The target, an SseB-like type III secretion system protein from Actinomycetes, posed a problem of mixed chemistry. Its site was largely loop, with glycine-rich stretches of exposed backbone, several acidic side chains, a pair of arginines and little greasy surface. All structures and binding effects described here were predicted by computation, and none was measured at the bench.

Target sequence: MGDALEAVIAPPSLLRAVGSDLSAVVSVTLSEGLVLVPVTEALASGDDPAAEAPSGFVRLTVPLVERVTAWSARGPVAYVEADSFGGTGSQRALVWDRGVVDLGPLHLPVGEPTPGEGTPIARALRRPGVVVGPDERDEFDAAGLGAHRSTEAWAQVATPHDA

Starting 88-residue minibinder: MFKEKLKEKAKELKENPSKDNLFSIYSELYEIRDSEDFEEDIKELSEALGNEEFAKEVLKEFIEKNKKGPGALLTFKELVKLYKKYLQ

Predicted starting complex, target first:
């Protein structure tokens, strides 16, 4: 089992459930009043099993972009990808706000040092308001994104939308 | 080889306490967390830091996290809490 996270992070008020195709939306409450929605294969593909992600992203497919864009109508919604959480992995991030891209696409390749303004995920998490405390490394750590090893591990502890 | 790297990072942490030096140890522990040698490597960490209780608590937390379900991990901020409790 590899260490890879693909997730949407947003205030819960911005996420809505509609119909059966939203059954793939599950979430975990994070400590800062945000939720993490693991982007499983089911969520990424939606109704189109042939859905494709743009170059460089693992699960940010066109259908997912449409959903996140709509969710962002009233505030920032972050999408993040992390590959290994021990400090040497790659990251990608985007933020939508009010239906448009507000930040990104951002990419930190494997092994590259953290930029002065922060990693892609740290920068993305500032938009919905993650604050780093004195004992925390960065916004990734503050939000607790390292608590589970993978998207699927997060999904196993998440609350189903219909629950 | 991981033992030698972990020892070097532990010495640097003792000589220059900082979040960056603690994160360096976190990164090594993260890399070896699934190895059969993890318990031995934690013992080496305790010897290098001169504090067996800190290393035992780190090991305990990794074990307890694994009981909570697949993929549960110790986070950096949790390691900082243990460091402050036992080494500051």
């Amino acid at each position: 089992m590899g260490d890879a996270l693909e997730a949407v992070i947003a205030p819960p008020s911005l996420l809505r459930a509609v119909g059966s195709d939203l059954s793939a939306v599950v979430s975990v409450t994070l400590s800062e009043g945000l939720v993490l929605v693991p982007v499983t294969e089911a969520l990424a593909s939606g109704d189109d099993p042939a859905a494709e992600a743009p170059s460089g992203f693992v699960r940010l497919t066109v259908p997912l972009v449409e959903r996140v864009t709509a969710w962002s109508a009233r505030g920032p919604v972050a999408y993040v990808e992390a590959d290994s959480f021990g400090g040497t992995g790659s990251q990608r991030a985007l933020v939508w706000d009010r239906g448009v891209v507000d930040l990104g696409p951002l990419h930190l390749p494997v092994g590259e040092p953290t930029p002065g303004e922060g990693t892609p995920i740290a920068r993305a998490l500032r938009r919905p308001g993650v604050v780093v405390g004195p004992d925390e490394r960065d916004e990734f750590d503050a939000a607790g994104l390292g608590a589970h090893r993978s998207t699927e591990a997060w999904a196993q502890v998440a609350t189903p939308h219909d629950a | 080889m991981f033992k030698e790297k972990l020892k070097e990072k532990a010495k640097e942490l003792k000589e220059n306490p900082s979040k960056d030096n603690l994160f360096s140890i976190y990164s090594e522990l993260y890399e070896i967390r699934d190895s059969e040698d993890f318990e031995e490597d934690i013992k080496e960490l305790s010897e290098a830091l001169g504090n067996e209780e800190f290393a035992k608590e780190v090991l305990k937390e990794f074990i307890e996290k694994n009981k909570k379900g697949p993929g549960a991990l110790l986070t950096f901020k949790e390691l900082v809490k243990l460091y402050k409790k036992y080494l500051q």

In the starting model, binder helix 2 lay along target F85 to G87 and R137, the loop before helix 5 followed target G146 to R149, and helix 5 faced the acidic target residues D135, E136 and D141. Every mutation below was made in the binder.

L73A was predicted to come out ahead of the starting design. The loop leucine had packed against target R149, and alanine touched target F85 instead while keeping the backbone hydrogen bond to target A147. The smaller side chain may have let the loop settle more comfortably. This variant became the current lead.

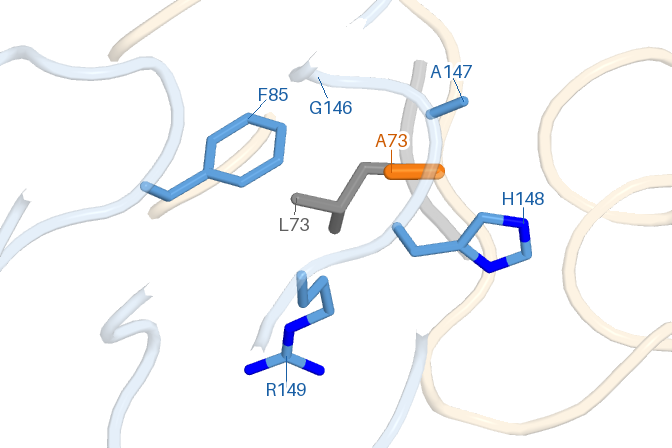
L73A near target F85 and G146 to R149, with the old side chain in gray, the new one in orange and target residues in blue. The close-ups each come from a single predicted structure, whose polar contacts are dashed; the text goes by what most predictions agree on, which may be fewer bonds.

The K77I variant was expected to bind far less tightly than the current lead. In helix 5, lysine had formed a salt bridge with target E136 and hydrogen bonds to the backbone of target D141 and A142. Isoleucine has no amine to offer those oxygens, and the complex could no longer be modelled reliably.

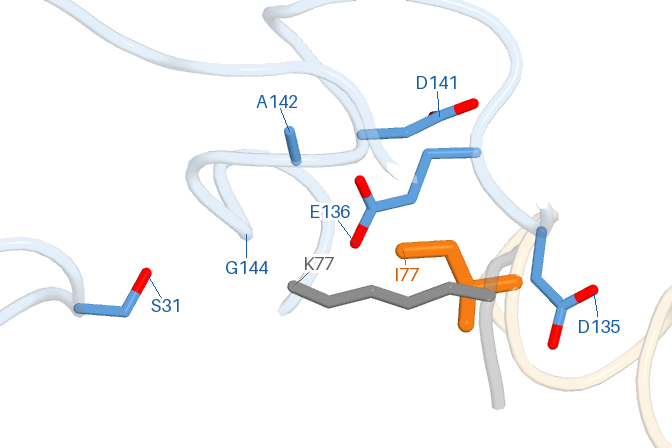
K77I with target D135, E136, D141 and A142.

F23Y/R33L was a likely setback. Tyrosine in helix 2 kept the phenylalanine's packing on target T88 and R137, whereas leucine gave up the loop arginine's salt bridge to target D3 and its contact with target R149. That loss was a plausible cause, though neither mutation was tested alone.

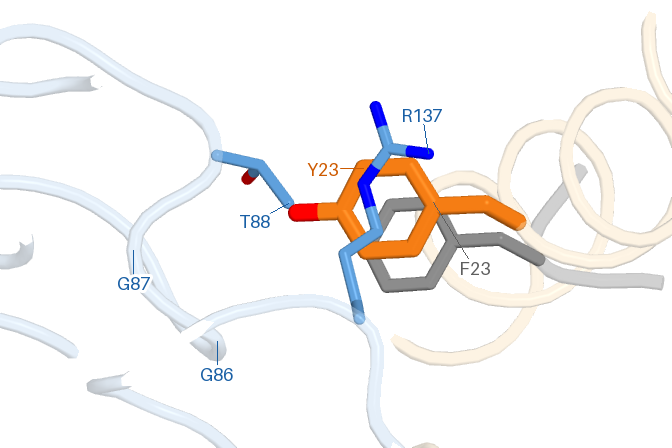
F23Y with target G86, G87, T88 and R137.

F38Y came out behind the current lead in the prediction. Neither ring at this helix 3 position made lasting contact with the target. Contacts around target F85 to T88 shifted, so the hydroxyl may have acted indirectly through the binder's own packing.

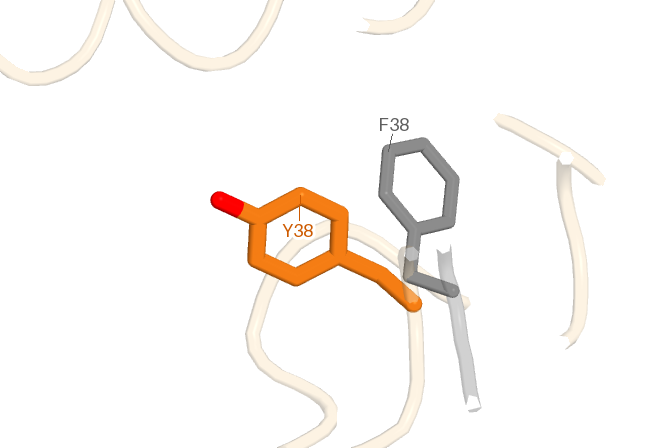
F38Y, with no target residue close enough to be drawn.

K77V was predicted to weaken binding sharply. Valine still rested against target D141 but lost all of the lysine's polar interactions. Together with the isoleucine result, this suggested that the acidic patch needed a long, positively charged side chain.

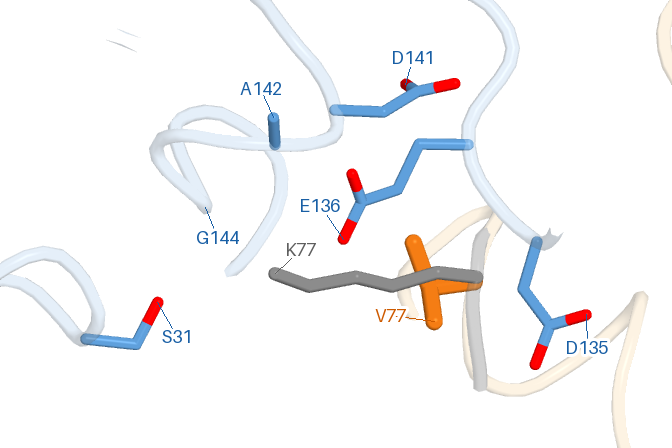
K77V with target D135, E136, D141 and A142.

T75N/V80N was likely a step backward. Loop residue N75 added hydrogen bonds to the backbone of target G146 and A147, and N80 in helix 5 traded packing on target D135 for a bond to its backbone. The new bonds may not have repaid the cost of stripping water from the amides.

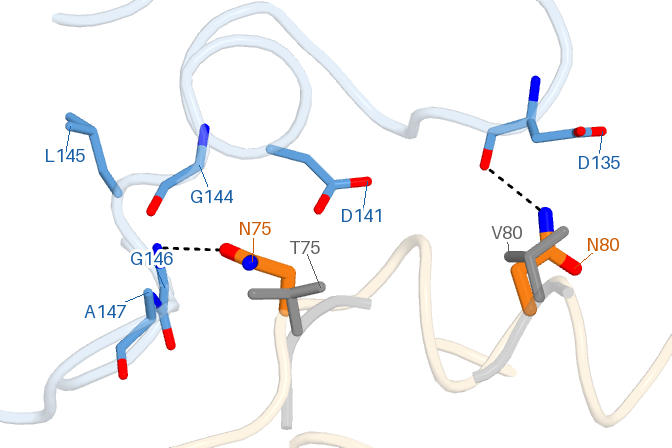
T75N/V80N with target D135, D141 and G144 to A147.

A72G/V80L was computed to fall far behind the current lead. Loop position 72 only grazed the target before and after, and leucine packed on target D135 as valine had. The contacts did not explain so large a drop, although glycine could have loosened the loop.

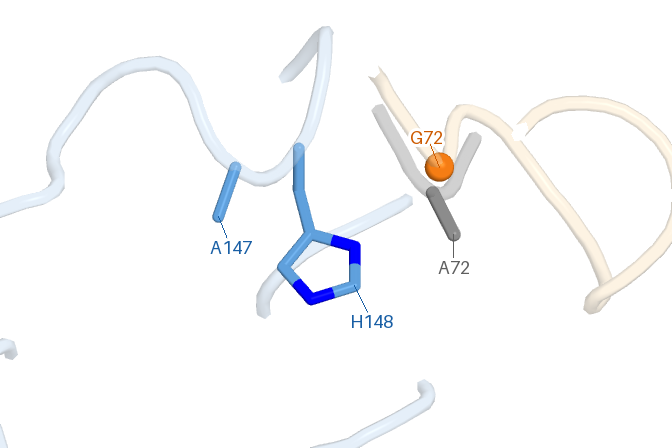
A72G with target A147 and H148.

The P70I variant was expected to bind less tightly. Proline had merely brushed target R149, while isoleucine packed on target H148, and binder A73 shifted from target F85 to R149. Proline's restraint on the loop was perhaps worth more than the added contact.

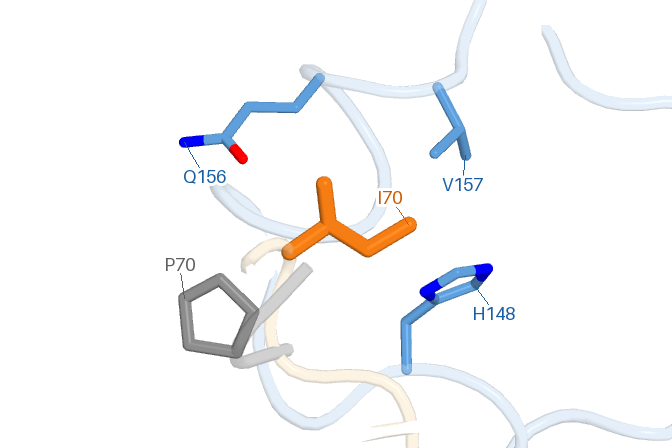
P70I with target H148, Q156 and V157.

K19R/Y26W was likely a major setback. In helix 2, K19 had donated hydrogen bonds to the backbone of target P134 and E136, and Y26 had packed on target F85. With both side chains enlarged, no dependable binding geometry emerged. Crowding was possible, but could not be assigned to either mutation.

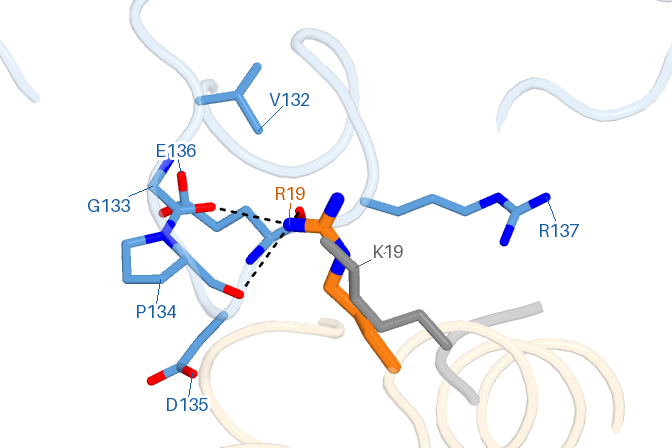
K19R with target V132 to R137.

S27K/R33K came out level with the current lead in the prediction and was not kept. K27 in helix 2 packed on target T88, which serine had scarcely reached. K33 lost the salt bridge to target D3 yet stayed near the like charge of target R149. Either the changes offset each other or that bridge mattered little.

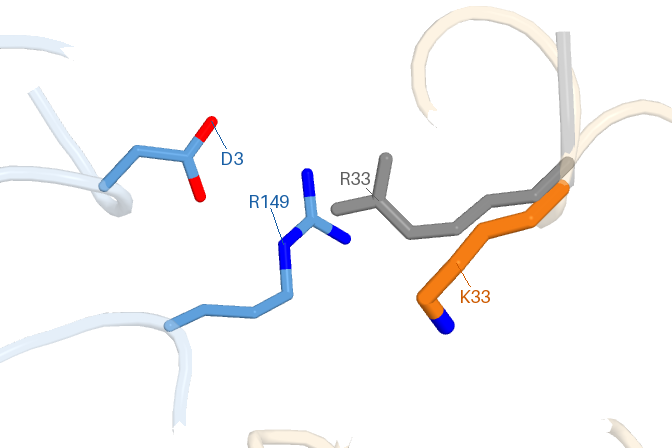
R33K with target D3 and R149.

The Y30R/G69N variant was predicted to bind more tightly. Tyrosine in helix 2 had packed on target F85. Arginine kept that contact and added a salt bridge to target D3, a hydrogen bond to the backbone of target G146 and one from its own backbone to target R149. These gains seemed to outweigh the nearby positive charge of R149. Loop residue N69 also reached target V157, which glycine had not, so the credit could not be divided. Both mutations passed into the current lead.

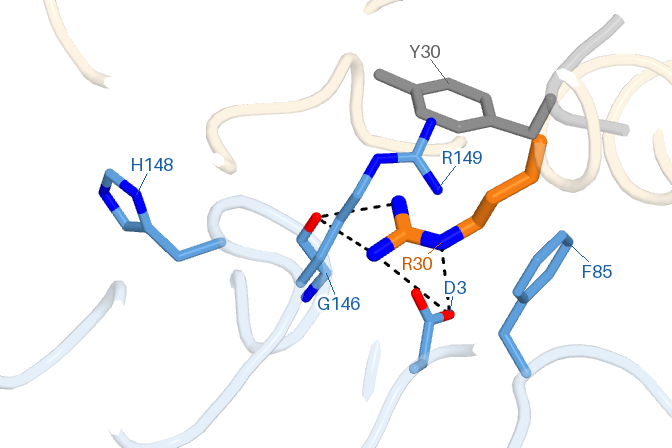
Y30R with target D3, F85, G146, H148 and R149.

R30Y/A72K was a likely loss. The restored tyrosine packed on target D3, F85 and G86 but lacked the arginine's polar network, and binder N69 left target V157. K72 stayed as peripheral as alanine. Binder D34 regained a salt bridge with target R149, apparently too little to compensate.

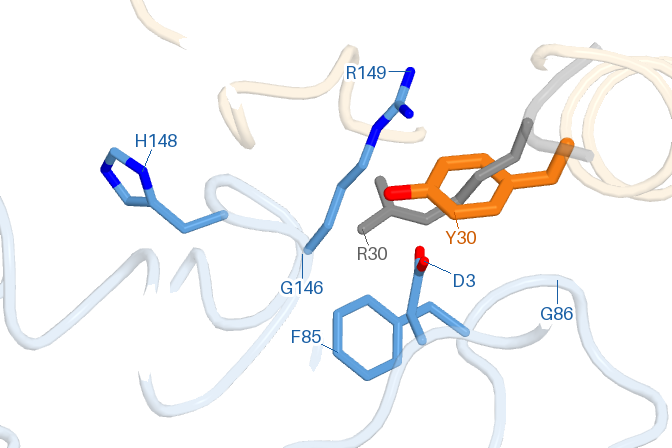
R30Y with target D3, F85, G86, G146, H148 and R149.

K5I/F23Y was predicted to come out ahead, and it became the current lead. Position 5 in helix 1 lay clear of the target with either residue. Y23 kept the packing on target G86 and R137, and its hydroxyl could now bond to the exposed backbone of G86. That bond had been absent in F23Y/R33L, so any benefit may have depended on the surrounding residues, and an effect of I5 on the fold remained possible.

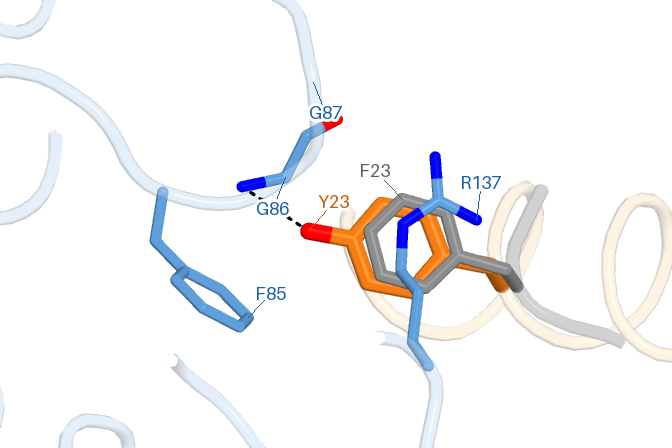
F23Y with target F85, G86, G87 and R137.

The R30Y/N69F variant was expected to bind far less tightly. It removed the arginine's links to target D3 and G146 and put a bulky ring where asparagine had met target V157, leaving no trustworthy model of the complex. The result again fitted a preference for arginine at binder position 30, though F69 may have added to the damage.

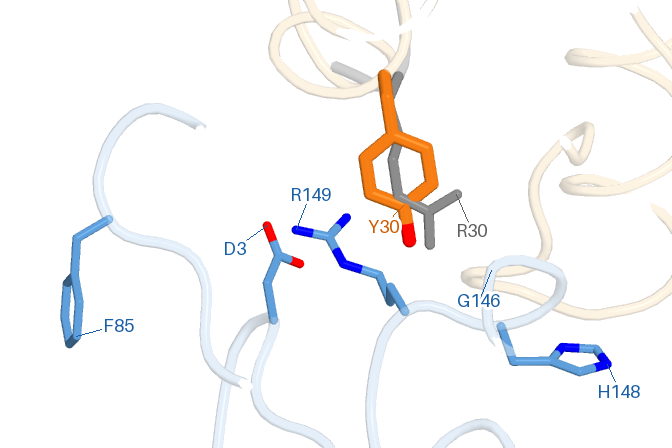
R30Y with target D3, F85, G146, H148 and R149.

I32L was likely a setback. The backbone of this loop residue had hydrogen-bonded to target R149; with leucine that bond disappeared, as did the packing of binder R30 on target F85. Isoleucine's branching near the main chain may have held the segment in position.

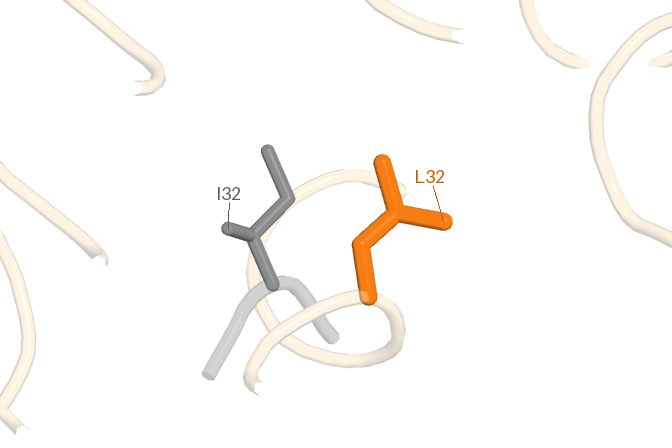
I32L, with no target residue close enough to be drawn.

F62E/K77T fell far behind the current lead in the prediction. Threonine hardly reached the acidic target residues that lysine had engaged, echoing the earlier replacements there. Glutamate in helix 4 made no lasting target contact and may have disturbed the fold, and binder I32 and A72 both lost their backbone bonds to target R149.

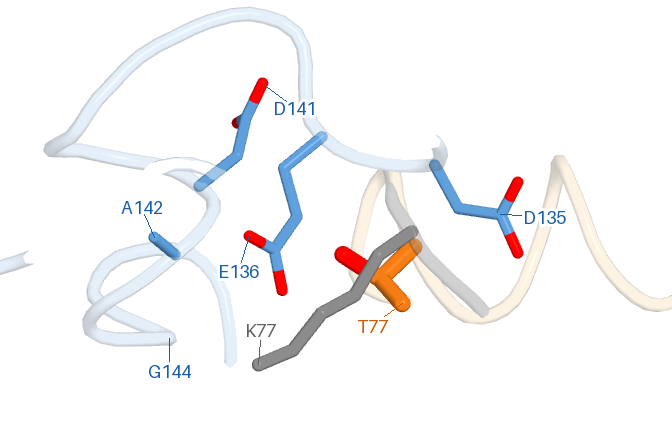
K77T with target D135, E136, D141, A142 and G144.

The L74I variant was expected to bind about as well as the current lead and was not kept. Both isomers only skimmed target G146, so this loop position seemed to tolerate the change in shape.

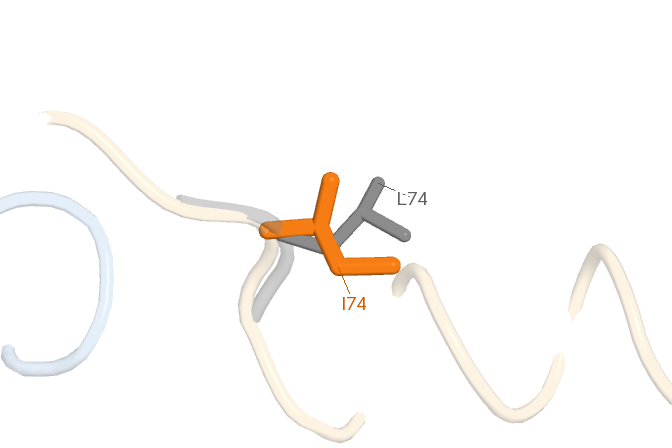
L74I, with no target residue close enough to be drawn.

The best design overall carried K5I/F23Y/Y30R/G69N/L73A. It had a confidently modelled interface and was predicted to bind far better than the start.

Final sequence: MFKEILKEKAKELKENPSKDNLYSIYSELREIRDSEDFEEDIKELSEALGNEEFAKEVLKEFIEKNKKNPGAALTFKELVKLYKKYLQ

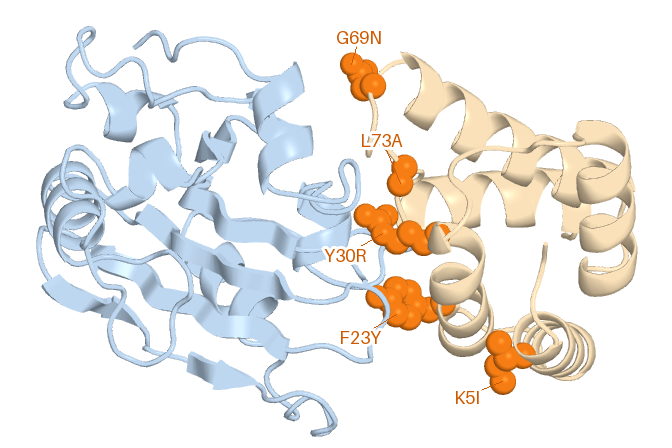
The final complex, with the target in pale blue, the binder in pale orange and side chains that differ from the start as orange spheres.

The predictions favored a binder that answered this target's acids and exposed backbone with well-placed donors. The clearest requirement was lysine at binder position 77, facing target E136, D141 and A142, where short or hydrophobic replacements were costly. With evidence only from paired mutations, the models also favored R30 reaching target D3 and G146, N69 against target V157, and Y23 at target G86. Binder K19, D20, F76, V80 and K84 completed the interface along target P134 to R137 and D141.

Beside target G146 to R149, the models preferred a compact binder loop that bonded through its backbone, with P70, G71, A72, a small A73 and T75, and with I32 nearby. They disfavored enlarging positions 19 and 26 together, adding a hydroxyl at position 38, and pairing asparagines at 75 and 80. Extra contacts alone did not ensure better predicted binding.